Side-chain replacements in a minibinder against an Algoriphagus DUF5640 protein

The site on the DUF5640 domain-containing protein from Algoriphagus posed a problem of mixed chemistry. Its strands presented phenylalanine, methionine, leucine and isoleucine side chains, while the adjoining loops were largely polar. A binder had to cover the nonpolar surface without leaving nearby polar groups short of hydrogen-bond partners. All structures and outcomes described here were predicted, and none was measured.

Target sequence: MNFKKIAMLCFVLLMAGMTAYAQSDITGKWAATLAGPQGEMELIFNYKVDKGIVTGTIGSQMGEIALKNGKIEGEKFSYDFAFQNMTFKHNGEQISENEIVVKSERGEMKLTRVKE

Starting minibinder, 94 residues: MSNREKIIADLKQILVYVEDFKKAKSNEASVYAVFMMQYLLNRIKKYAEEGDDELIKIYNEVVVEPGNASPAEEQDKELKKFEKRVRKALKKLQ

In the starting model, binder helix 2 lay across the hydrophobic strands, while the loop spanning positions 63 to 70 and helix 4 met target residues F83 to F88. Each variant carried one replacement and was compared with the parent, the best design at that point.

(1) V63I, in the binder loop, was computed to be neutral. Valine had rested against target Q84, whereas the larger isoleucine only grazed it. The added carbon apparently found no useful surface beside this polar residue, and the starting design remained the parent.

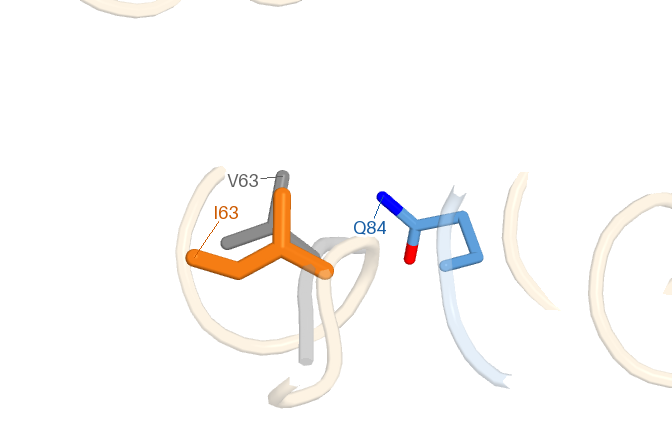
V63I beside target Q84, with the old side chain in gray, the new one in orange and the target in blue. These views use one predicted model apiece and draw its polar contacts as dashes; some don't hold up in repeat predictions, and the text doesn't count them.

(2) N68E, farther along the loop, made no appreciable difference to the prediction. Asparagine had made marginal contact with target N85, and glutamate found no consistent partner for its charge. The replacement was not kept.

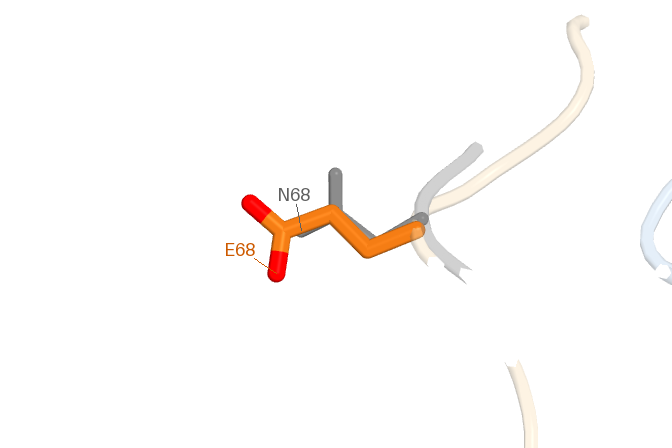
N68E, with no target residue near enough to be drawn.

(3) The loop replacement S70L was computed to be neutral. Serine had formed a backbone hydrogen bond with target T87, while leucine merely brushed target N85 and T87. The bond from binder G67 to target N85 also disappeared, suggesting that neither bond was essential.

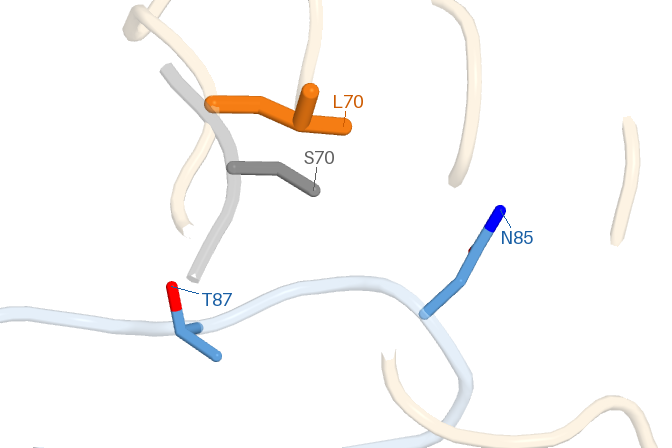
S70L with target N85 and T87.

(4) With S70T, the computed result was level with the parent. Threonine retained a hydroxyl group and hydrogen-bonded to the backbone of target N85, but gave up the bond to target T87. This looked like an even exchange, and serine stayed.

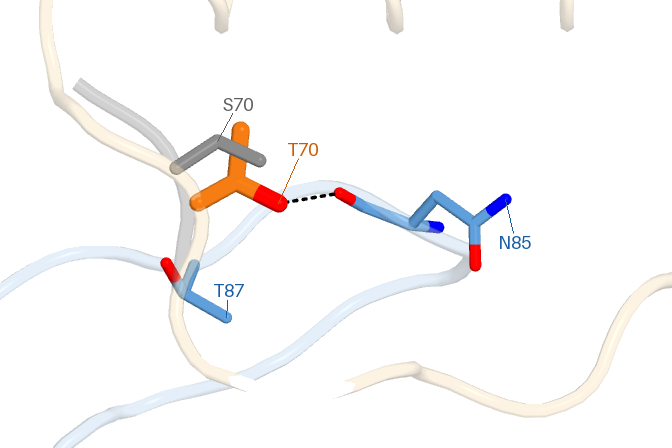
S70T alongside target N85 and T87.

(5) Y32R, in helix 2, was computed to be neither favorable nor unfavorable. Tyrosine had covered target L34, A35, G36, P37 and M41 and hydrogen-bonded to the backbone of target G39. Arginine kept only target L34 and M41, plausibly through the nonpolar stem of its side chain. The wider reach of tyrosine seemed dispensable, although new contacts from the binder loop to target N85 may have compensated.

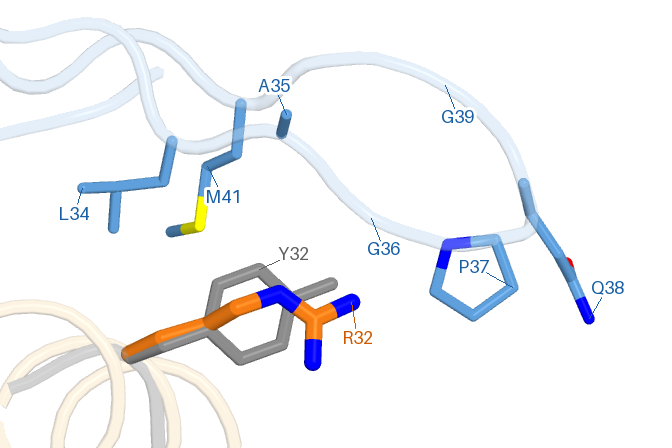
Y32R with target L34 through G39 and M41.

(6) Y32I was computed to be unfavorable and was discarded. Of the tyrosine's partners, isoleucine retained only target L34. Binder M36 also lost target M41, and binder V31 lost target L34. A side chain branched close to the backbone may have fitted poorly here, leaving the target methionine less well covered.

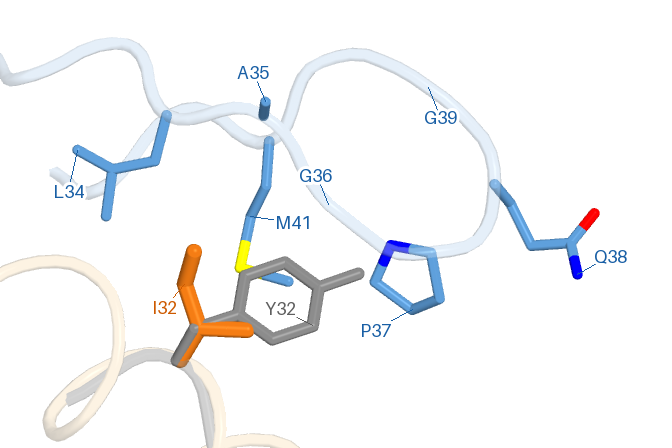
Y32I with target L34 through G39 and M41.

(7) For A69Q, in the loop, the computed effect was neutral. Glutamine preserved the alanine's contact with target T87 and extended to target N85. That target asparagine gained a hydrogen bond from binder E78 but lost one from binder G67, so the changes may have cancelled.

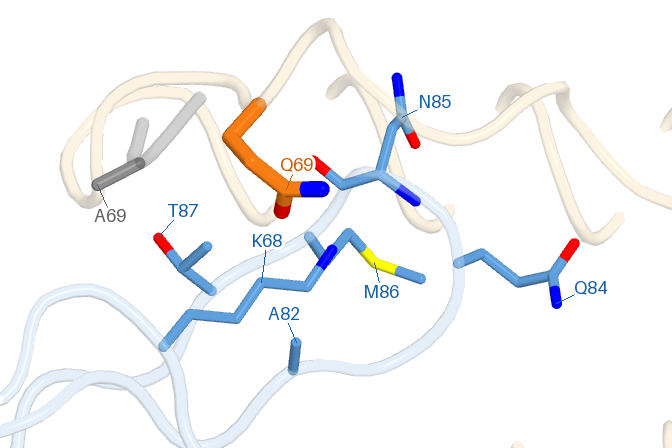
A69Q, with the old binder overlaid on the new pose, near target K68, A82 and Q84 through T87.

(8) Y32P was computed to be neutral, despite proline's tendency to disturb helices. Its compact ring gave up the tyrosine's contacts with target A35 through P37 and G39, but still lay against target L34 and M41. Arginine had retained the same pair, which supported the inference that these were the useful partners. The parent was unchanged.

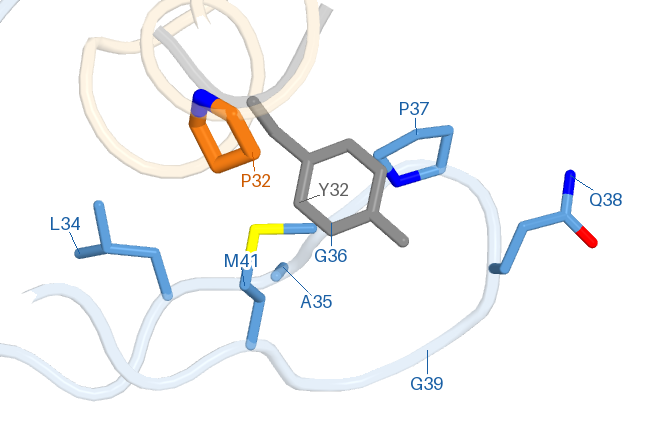
Y32P with target L34 through G39 and M41.

(9) S26W, in the loop before helix 2, gave an unfavorable computed result. Serine had only skimmed target R106, and tryptophan did little more against target R106 and G107. Meanwhile, binder A24 lost its backbone hydrogen bond to target R106, and binder N27 lost its bonds to target H90 and S104. The bulky ring probably disturbed these neighbors without supplying much packing of its own, and it was not kept.

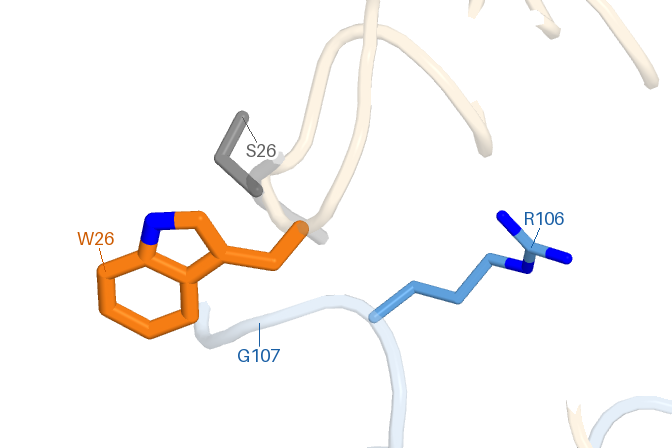
S26W beside target R106 and G107.

(10) The S70K variant was computed to be equivalent to the parent. Lysine kept the backbone hydrogen bond to target T87 and added a main-chain pairing with target N85, as binder G67 lost its bond to that residue. With leucine, threonine and lysine all tolerated, side-chain identity appeared to matter little at this loop position.

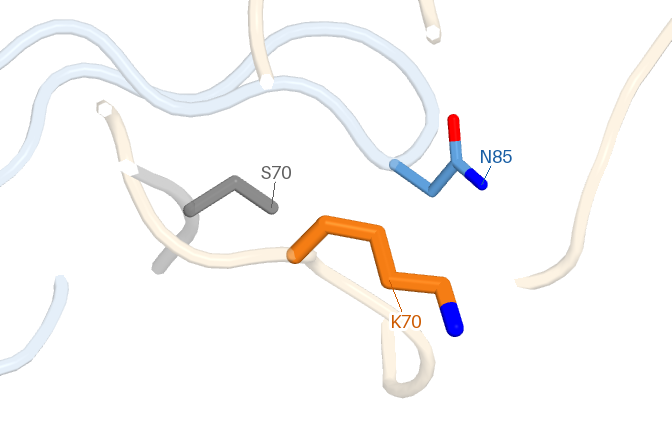
S70K near target N85, with the old binder overlaid on the new pose.

(11) L41Y, in helix 2, had a neutral computed effect. Both side chains lay against target F83 and Q84, so the aromatic ring recruited no new partner. Elsewhere, binder F35 exchanged target G59 for I58, and binder V31 and V34 lost target F81. Packing seemed to be redistributed without net gain.

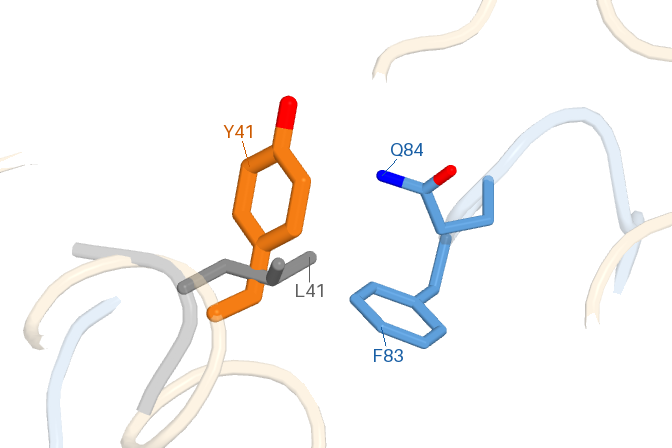
L41Y against target F83 and Q84.

(12) S26E was computed to be neutral. Like serine, glutamate made only glancing contact with target R106, and no salt bridge formed despite the opposite charges. The hydrogen bonds of binder A24 and N27 survived, consistent with the idea that their loss had contributed to the tryptophan penalty.

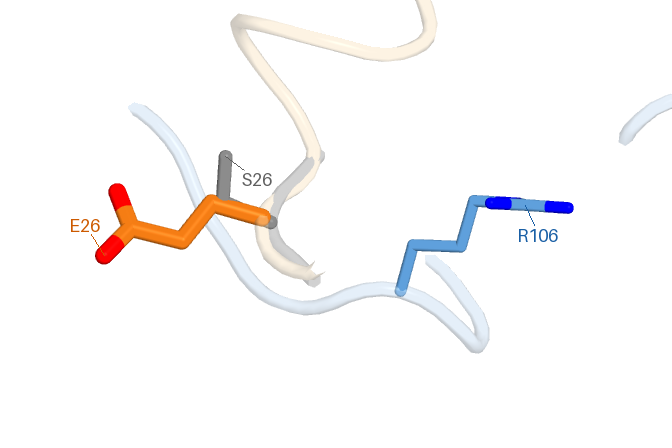
S26E beside target R106.

(13) Y39F, which removed a hydroxyl group from helix 2, left the prediction essentially unchanged. Phenylalanine sat against target M62 as tyrosine had. Aromatic rings pair well with methionine, and the ring alone appeared sufficient for this contact.

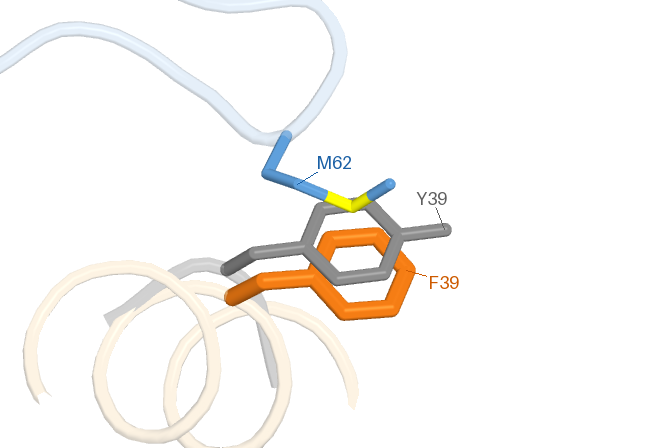
Y39F against target M62.

(14) The computed outcome of Y32L was neutral, and the starting design was still the parent. Leucine lacked the tyrosine's wider contacts but held target L34 and M41. Binder V31 lost target L34, as in the isoleucine variant, so that loss alone was unlikely to explain the earlier penalty. Contact with target M41 was the clearer distinction, since every tolerated residue at position 32 made it and isoleucine did not.

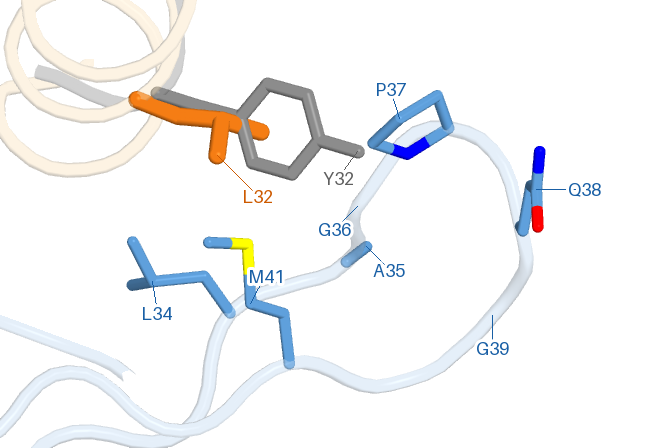
Y32L with target L34 through G39 and M41.

(15) Q75H, in helix 4, was computed to be favorable, and this variant became the parent. Histidine preserved the glutamine's hydrogen bond to the backbone of target T87 and its contact with target F88, while adding target M86. A flat, polar ring may suit a backbone group flanked by nonpolar side chains. Binder V16 and D20 also gained contacts around target P37 and Q38, so the benefit may not have been wholly local.

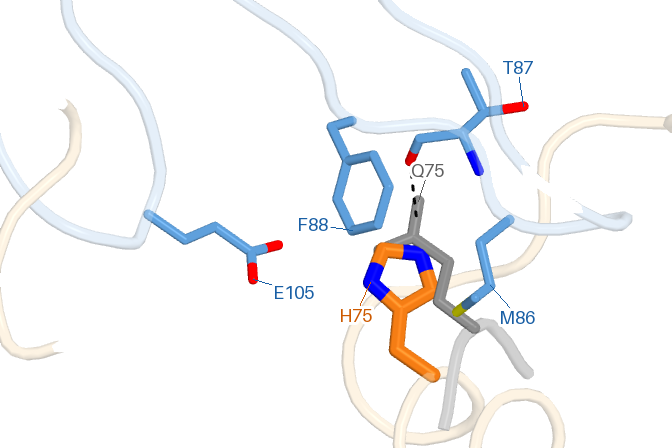
Q75H with target M86, T87, F88 and E105.

(16) In helix 2, F35V was computed to be favorable and was carried forward with H75. Phenylalanine had spread over target M41, L43, G59, S60 and I65, whereas valine touched just target I58 and G59. Binder V31 now reached target L43, and binder N27 gained contact with target R106 and a hydrogen bond to the backbone of target G107. Several helix 1 contacts with target P37 and Q38 were lost. The smaller side chain may have let helix 2 settle better against the strands.

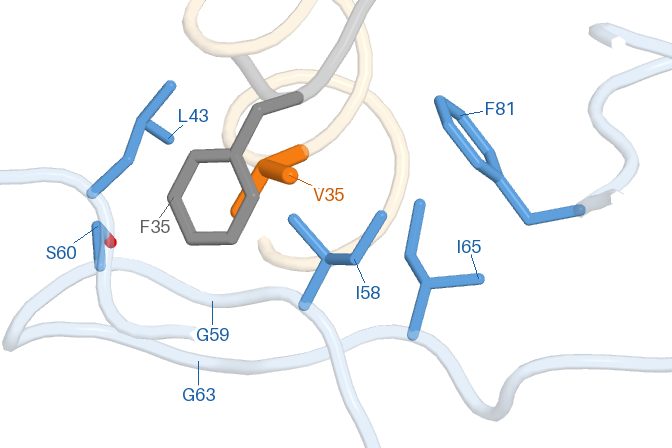
F35V among target L43, I58, G59, S60, G63, I65 and F81.

(17) The reversion H75Q was computed to be neutral, so the parent kept histidine. In this background glutamine matched the histidine's contacts with target M86, F88 and the T87 backbone, and also hydrogen-bonded to target R106. Binder D76 formed a salt bridge with the same arginine. The earlier advantage of histidine therefore seemed to depend on the surrounding interface.

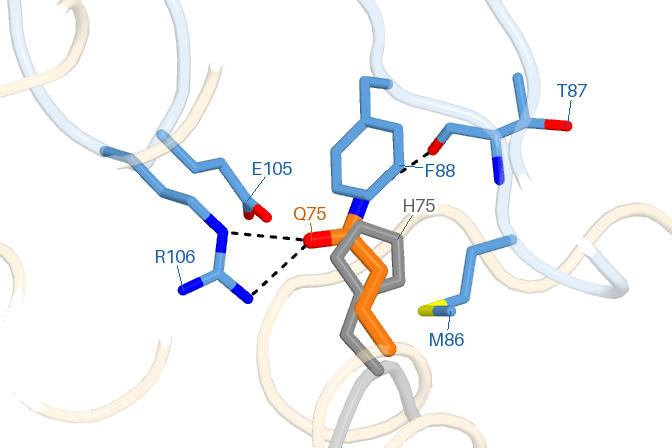
H75Q with target M86, T87, F88, E105 and R106.

(18) P71T, in the loop before helix 4, was computed to be favorable and was retained. Proline had made no persistent contact, and threonine only grazed target E105, which hardly explained the gain. Nearby, binder A69 acquired a main-chain hydrogen bond with target N85 and contact with target M86. Removing the constraint of the proline ring may have helped the loop align with this stretch of the target.

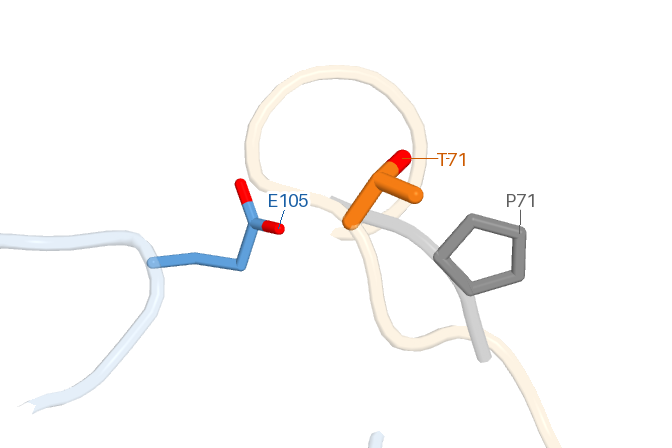
P71T near target E105.

The best design combined F35V, P71T and Q75H. It was computed to be far more favorable than the starting design, and its interface was predicted with confidence.

Final sequence: MSNREKIIADLKQILVYVEDFKKAKSNEASVYAVVMMQYLLNRIKKYAEEGDDELIKIYNEVVVEPGNASTAEEHDKELKKFEKRVRKALKKLQ

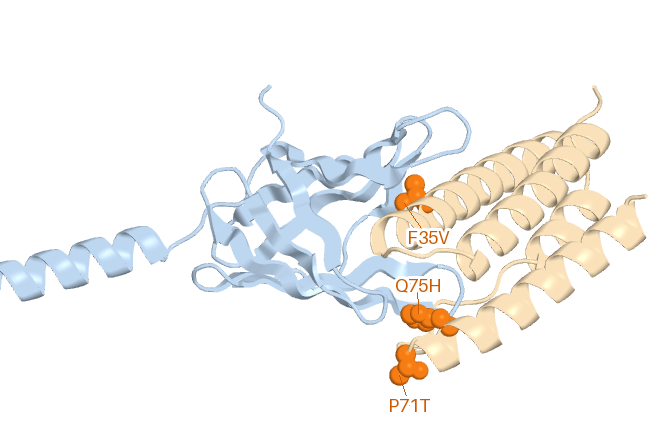
The final complex, with the target in pale blue, the binder in pale orange and the side chains that differ from the start as orange spheres.

Overall, the predictions favored a largely nonpolar helix 2 bordered by hydrogen bonds. In the final model, binder V31, V34, M37 and L41 covered target L43, F81, F83 and F88, while binder F21, L79 and F82 added contacts with target F88, M86 and F83, respectively. Of these positions only 41 was varied, so their importance was inferred from the structure. Binder position 35 favored compact valine over phenylalanine, position 39 accepted either aromatic ring tried, and position 32 appeared to need a side chain that reached both target L34 and M41.

At the polar margins, the predictions favored keeping binder N27 bonded near target S104 and G107, and pairing the loop backbone with target N85 and T87, with threonine preferred to proline at binder position 71. Binder position 75 suited a residue able both to pack and to hydrogen-bond, either histidine or, once V35 was present, glutamine. Added bulk or charge at binder positions 63 and 68 to 70 brought no computed benefit. The replacements to avoid, according to the predictions, were isoleucine at position 32 and bulky tryptophan at position 26.